Designing a nanobody against a DUF3024 domain-containing protein

The starting design is a nanobody that rests its three binding loops, CDR1 to CDR3, on a DUF3024 domain-containing protein from Gammaproteobacteria. All structures and outcomes here are computed predictions, not measurements.

Target: MSFEGFMAISEFEVFKVEKAAKQFCLNKNNPFPPEQLYIDYRMEDQTLYFLEVRPKWDDPTLKTEFPVAKFIYIKKDKVWKLYWPRQNSKWQQYAPDGINQHLEPLFKIVSEDLKGCFWG

Starting nanobody: QVQLQESGGGLVQAGGSLRLSCAASGSLSRYVAAGWYRQAPGKEREFVAAIIVTGTTEYADSVKGRFTISRDNAKNTVYLQMNSLKPEDTAVYYCAVKRRLFGRFKYWGQGTQVTVSS

In silico complex, binder last:
């Protein structure tokens, strides 16, 4: 038996995260550009990424991914922290409202992008 | 931030050609799209042409068939080949890039003057 404070995020919680992320990407991609240029997600351990997927300039059969946003789950506090990629590729925590128990308010921050951090 | 430098403008007779260049201070492959806009005296800045990372191009109706946008990743440069120029094409031409698919063209050069005489 795993105690909640020391557990990795459960398979059920990962499923819920991926379902929400998939819906975000579907909404963002509609109505849309060619299949070679789209928004996608990746869930790795306790980290969710949103990515812009583009064809590689010198070989369009290959893809390049540009990170848009990162969400890290903090098990102890049961919160998500939102990060944005600076142009030097370093991740910076979003402030002041980039921490939430739920992903949906953080997804709204990314979608609205009032500070130009994610799509600017 | 990226810096963009246009060149290749000048005075040309109607029916002539010019090739505009836009050199970027960083890798153009980091931007999803590049484009050209123009502004004639007393008019609003208007779209001319764009190219996106997929290779797809778009042109304003007024320049279709006469202008060609292209890019060279090795040189970090975007081009606008302008053929069959008309006096109506007289304007300052601006290069711009867009970083993200759902962003706007936000990074602009200083512009280069194109003047087409009859």
């Amino acid at each position: 038996m795993s105690f909640e404070g020391f557990m990795a995020i459960s398979e059920f919680e990962v499923f819920k995260v991926e379902k929400a992320a998939k819906q975000f990407c579907l909404n963002k991609n509609n109505p849309f550009p060619p299949e070679q240029l789209y928004i996608d997600y990746r869930m790795e351990d306790q980290t969710l990424y949103f990515l812009e997927v583009r064809p590689k300039w010198d070989d369009p059969t290959l893809k390049t991914e540009f990170p848009v946003a990162k969400f890290i789950y903090i098990k102890k506090d049961k919160v998500w922290k939102l990060y944005w990629p600076r142009q030097n590729s370093k991740w910076q925590q979003y402030a002041p409202d980039g921490i939430n128990q739920h992903l949906e308010p953080l997804f709204k921050i990314v979608s609205e992008d009032l500070k130009g951090c994610f799509w600017g | 931030q990226v810096q963009l430098q246009e060149s290749g403008g000048g005075l040309v007779q109607a029916g002539g050609s010019l090739r505009l260049s836009c050199a970027a201070s960083g890798s153009l492959s980091r931007y999803v799209a590049a484009g050209w806009y123009r502004q004639a005296p007393g008019k609003e800045r208007e779209f001319v042409a764009a190219i996106i990372v997929t290779g797809t191009t778009e042109y304003a109706d007024s320049v279709k068939g006469r202008f060609t946008i292209s890019r060279d990743n090795a040189k970090n440069t975007v081009y606008l080949q302008m053929n069959s120029l008309k006096p109506e094409d007289t304007a300052v031409y601006y290069c711009a890039v867009k970083r993200r698919l759902f962003g706007r063209f936000k990074y602009w050069g200083q512009g280069t003057q194109v003047t087409v005489s009859s």

Numbering is sequential along each chain, not by an antibody scheme. The binder's CDR1 and CDR2 lie against target L37, R54, P55 and W57. In CDR3, R99 and L101 make backbone hydrogen bonds with target R54 and E52, while F102 packs against target K28, F32, I39 and W119. All edits are to the binder, and this design is the first running best.

Variant 1. What do V32Q in CDR1 and R99T in CDR3 do? Result: Predicted affinity is far lower. V32 packs against target L37 and R54, and R99 touches target R54 and G120. Polar glutamine and short threonine may fit these spots poorly, but no reliable pose emerges.

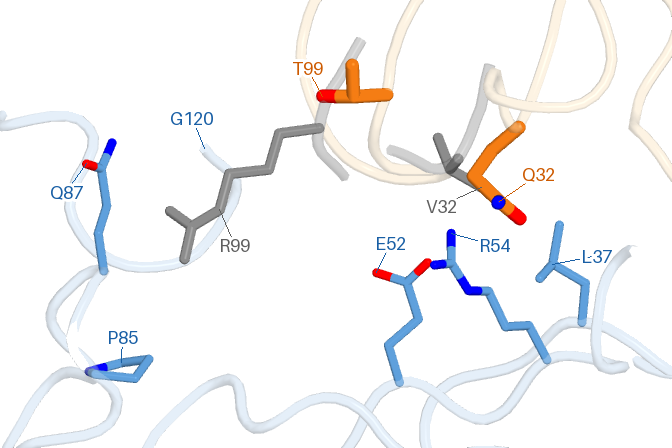
V32Q and R99T near target L37, R54 and G120, with old side chains gray, new ones orange and target residues blue. In every panel, a dashed line is a polar contact in that particular model; some don't hold up in repeat predictions, and the text doesn't count them.

Variant 2. How do F102H and K106I fare in CDR3? Result: The prediction is essentially unchanged, so the running best stays. Histidine keeps most of phenylalanine's packing, losing target F32 but hydrogen-bonding to the backbone of target K28. I106 loses lysine's contact with target G120, which binder F105 picks up. Gains and losses may cancel.

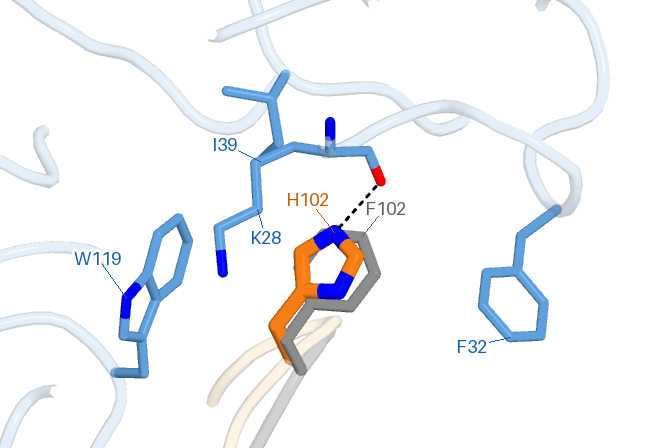
F102H beside target K28, F32, I39 and W119.

Variant 3. What about R30S in CDR1 with F102N? Result: The pair is expected to hurt. R30 has a backbone hydrogen bond with target R54, which serine could in principle keep. Asparagine offers target I39 and W119 less surface than F102 does, though the model finds no dependable placement to confirm this.

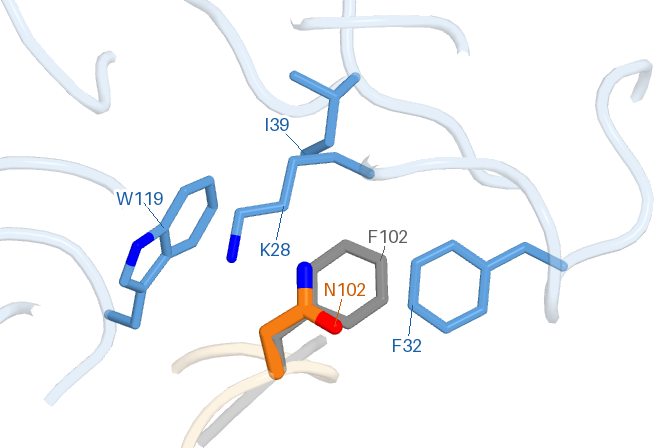
F102N near target K28, F32, I39 and W119.

Variant 4. What follows from S29P, T54I, F102V and G103R, spanning all three loops? Result: The variant comes out far behind in the prediction. S29 touches target W57, T54 meets target L37 and P55, and G103 grazes target W119 next to F102. Adding proline and removing glycine may restrict the loops, but the pose is too uncertain to single out an edit.

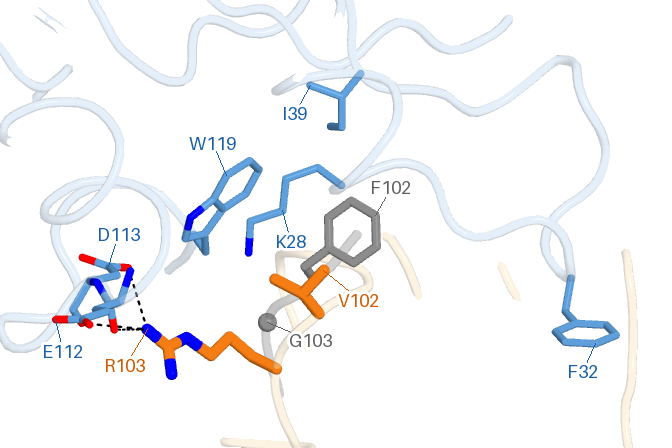
F102V and G103R with target K28, F32, I39 and W119.

Variant 5. How does CDR3 respond to R99N and R100W? Result: The nanobody is predicted to bind more weakly. R100 sits near the like-charged target R54, but also hydrogen-bonds to the backbone of target P67 and packs on target V68 and W119. Those contacts, or R99's, may outweigh any repulsion; the new arrangement is unresolved.

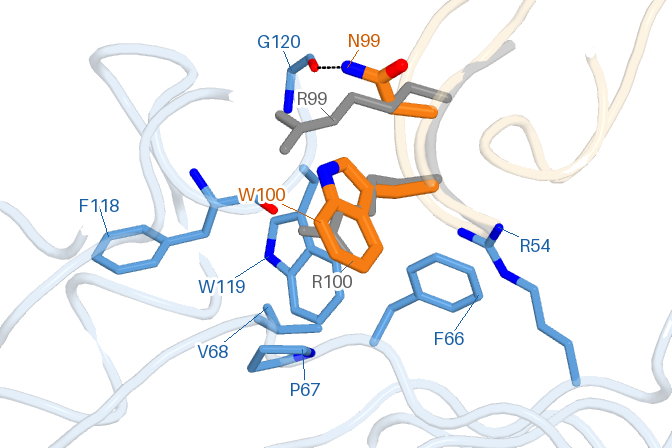
R99N and R100W near target R54, P67, V68 and W119.

Variant 6. What happens with F102Y and G103D? Result: The modelled interface deteriorates sharply, leaving no trustworthy pose. Tyrosine adds a hydroxyl to a ring lying against greasy target side chains, and aspartate brings charge near target W119. Either could be costly.

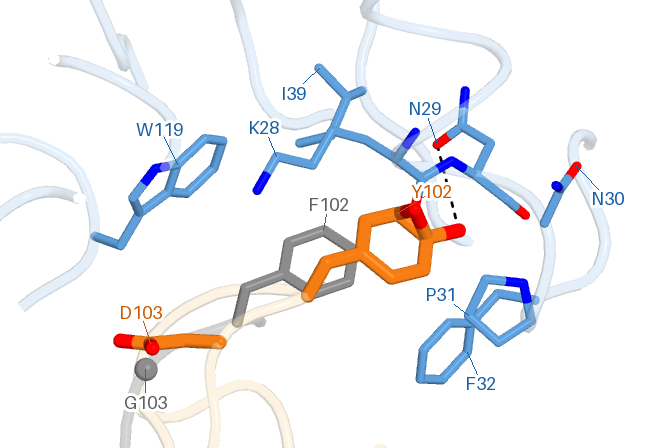
F102Y and G103D near target K28, F32, I39 and W119.

Variant 7. And R99A, L101I, F102Y and G103A together? Result: Predicted affinity is much lower. L101 packs on target L37 and hydrogen-bonds with target E52, and isoleucine's branch near the backbone could disturb that fit. With four CDR3 edits and no settled pose, the cause stays open.

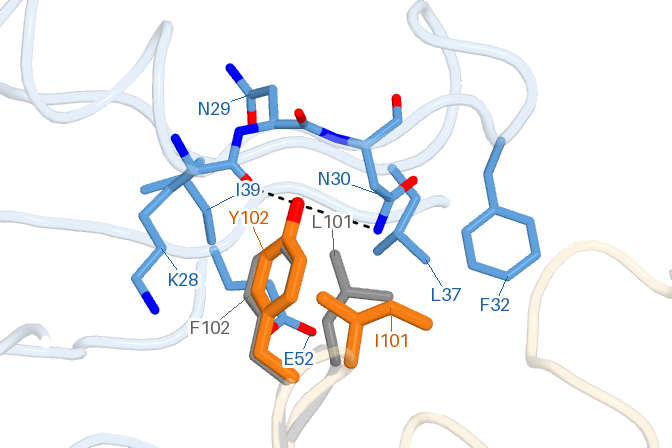
L101I and F102Y near target K28, L37, I39 and E52.

Variant 8. What comes of V53L in CDR2 with R99M? Result: This variant falls behind in the prediction. V53 nestles against target L37, P55 and W57, where leucine may be too long, and methionine removes R99's charge. No convincing pose is available to separate these explanations.

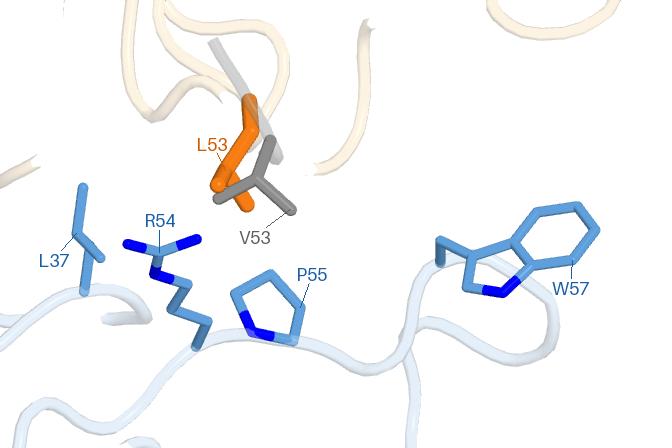
V53L beside target L37, R54, P55 and W57.

Variant 9. What do Y31R in CDR1 and G103K do? Result: They are expected to hurt badly, and the placement becomes uncertain. Y31 only brushes target R54 and W57, and G103 brushes target W119, so lost contacts explain little. Every variant replacing G103 has fared poorly, perhaps because the loop needs its flexibility, though none changes it alone.

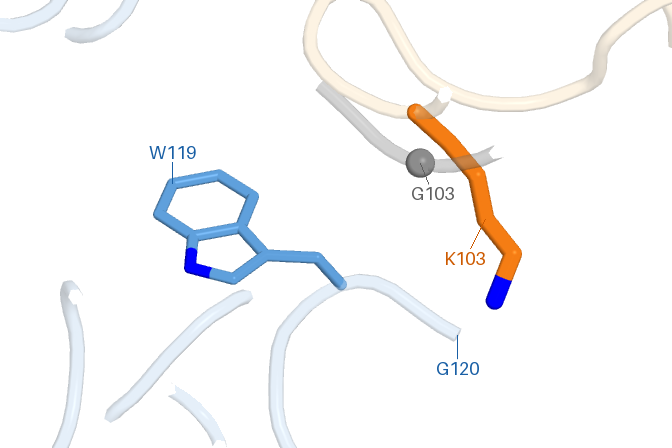
G103K near target W119 and G120.

Variant 10. How do S29Y in CDR1 and E58N in CDR2 fare? Result: The modelled interface improves, making this the running best. Tyrosine, like serine, touches target W57, with more surface to offer; neither residue at 58 makes steady contact. Binder V53 leaves target L37, P55 and W57, while binder I52 and L101 gain target F32, and F102 gains target N29. This redistribution may help, but neither edit is isolated.

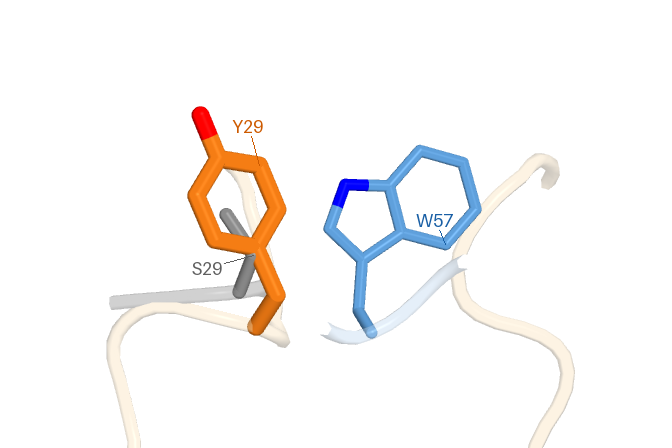
S29Y beside target W57.

Variant 11. With Y29 and N58 carried forward, what do I52L in CDR2 and F102G do? Result: The variant is predicted to bind far more weakly. Glycine gives up the ring's packing on target K28, N29, N30, I39 and W119, and L52 only skims target F32, where isoleucine packs. Binder L101 gains target Y38, I39 and E52, apparently too little to compensate.

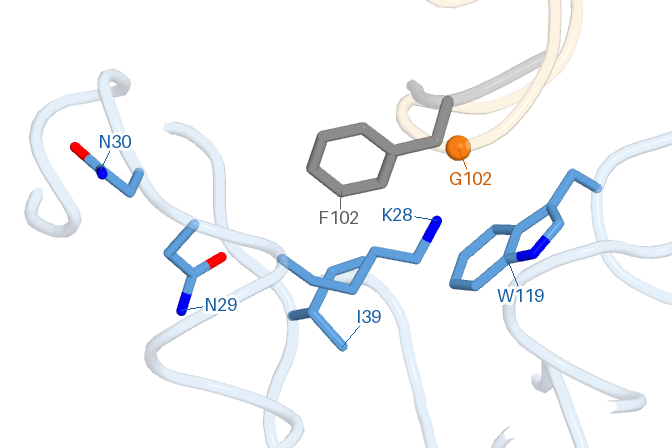
F102G near target K28, N29, N30, I39 and W119.

Variant 12. What if F102G accompanies V32A instead? Result: The prediction stays about level, and neither edit is kept. Alanine loosens valine's contact with target L37 and R54, while G102 makes a backbone hydrogen bond with target K28. Binder I52, T56 and N58 gain target L37, F32 and P31, respectively. Smaller side chains may let CDR2 settle closer, offsetting the lost ring.

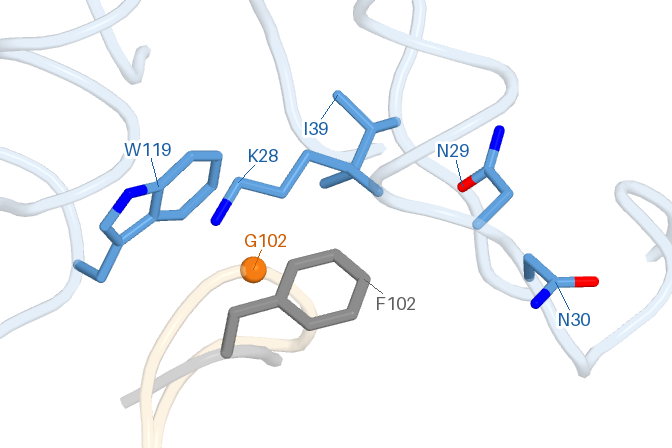
F102G with target K28, I39 and W119.

Variant 13. What about Y31H in CDR1 and T54N in CDR2? Result: Predicted affinity is lower. Histidine, like tyrosine, hardly meets target R54. N54 trades threonine's packing on target Q36 and P55 for a hydrogen bond to the backbone of target E35, and binder F102 loses target N29 and N30. The lost packing may be worth more than the bond.

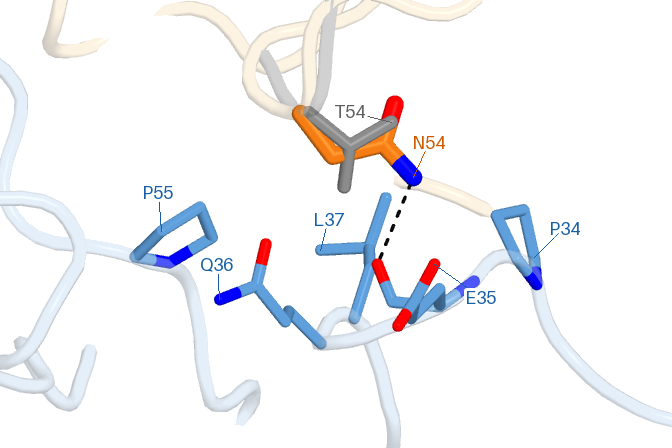
T54N beside target E35, Q36 and P55.

Variant 14. What do V32A, I52L, F102G and, also in CDR3, F105W do together? Result: The variant comes out far ahead in the prediction and becomes the running best. A32 only grazes target L37 and R54, and G102 again hydrogen-bonds with target K28. L52 now packs on target F32 and L37, N58 reaches target P31 and F32, and binder R100 forms a salt bridge with target E52. W105 has no steady contact, so any effect is presumably indirect. Variants 11 and 12 contain the other three edits without any gain, suggesting that context matters.

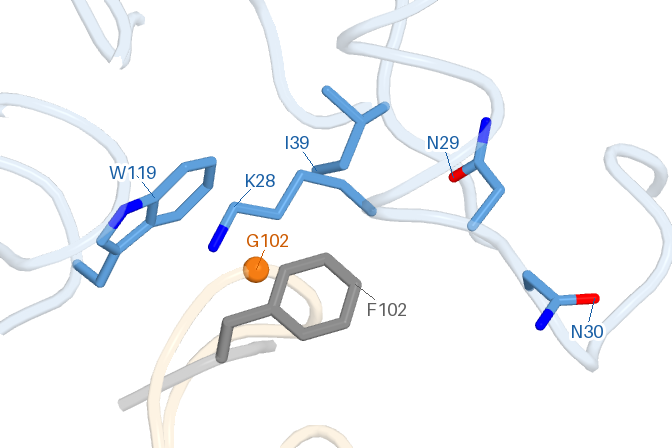
F102G shown against target K28, N29, I39 and W119.

Variant 15. With those four edits carried forward, what follows from Y29T, L52P, N58G and G102Y? Result: The modelled interface deteriorates greatly, with no credible pose. Y29 has no steady contact by now, but L52 and N58 both hold target F32. Proline and glycine probably weaken that grip, and tyrosine may crowd G102's approach to target K28.

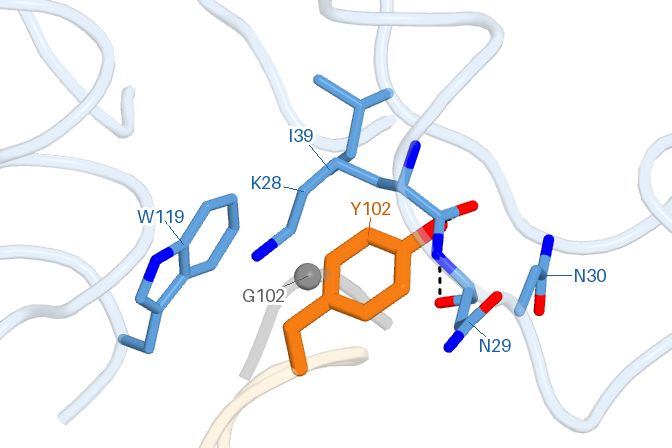
G102Y near target K28, N29, I39 and W119.

Variant 16. What happens on reverting A32V and G102F? Result: Predicted affinity is far lower. V32 regains target L37 and R54, and F102 regains target K28, I39 and W119. However, the pose shifts: L52 loses target F32, and N58 loses target P31 and F32. The larger pair seems to hold CDR2 away from that target loop.

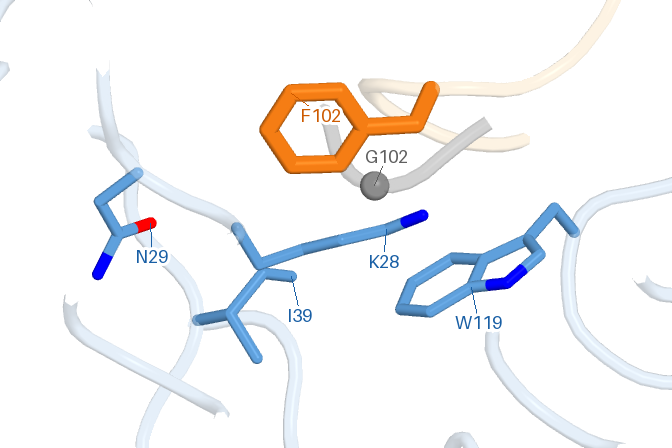
G102F beside target K28, N29, I39 and W119.

The overall best is variant 14, carrying S29Y, V32A, I52L, E58N, F102G and F105W. It is predicted to bind far more tightly than the start, with moderate confidence in its interface.

Final nanobody: QVQLQESGGGLVQAGGSLRLSCAASGSLYRYAAAGWYRQAPGKEREFVAAILVTGTTNYADSVKGRFTISRDNAKNTVYLQMNSLKPEDTAVYYCAVKRRLGGRWKYWGQGTQVTVSS

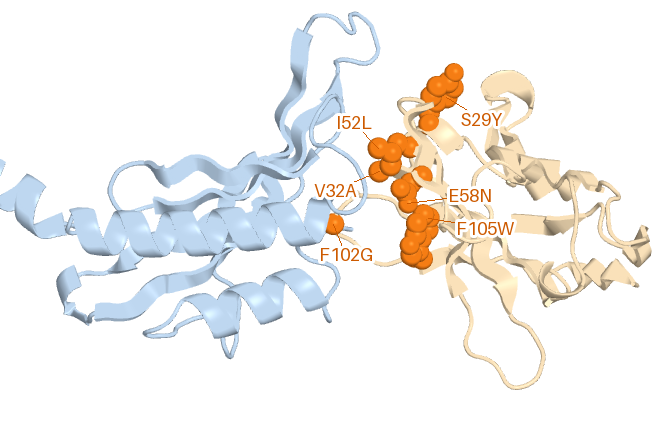
The final complex, with the target pale blue, the binder pale orange and changed side chains as orange spheres.

The predictions favor a binder whose CDR2 covers the target loop from P31 to L37: leucine at 52 against target F32 and L37, compact T54 against target Q36 and P55, and T56 and N58 around target F32. In CDR3, they favor arginine at 100 to pair with target E52 and leucine at 101 against target L37, Y38 and I39. Backbone hydrogen bonds from binder R99, L101 and G102 reach target R54, E52 and K28. Small residues at binder positions 32 and 102 are favored together, in a design that also has L52 and W105. Avoid restoring bulk at both, or losing the packing on target F32. Be wary of replacing binder R99 or G103, although both were only changed alongside other edits.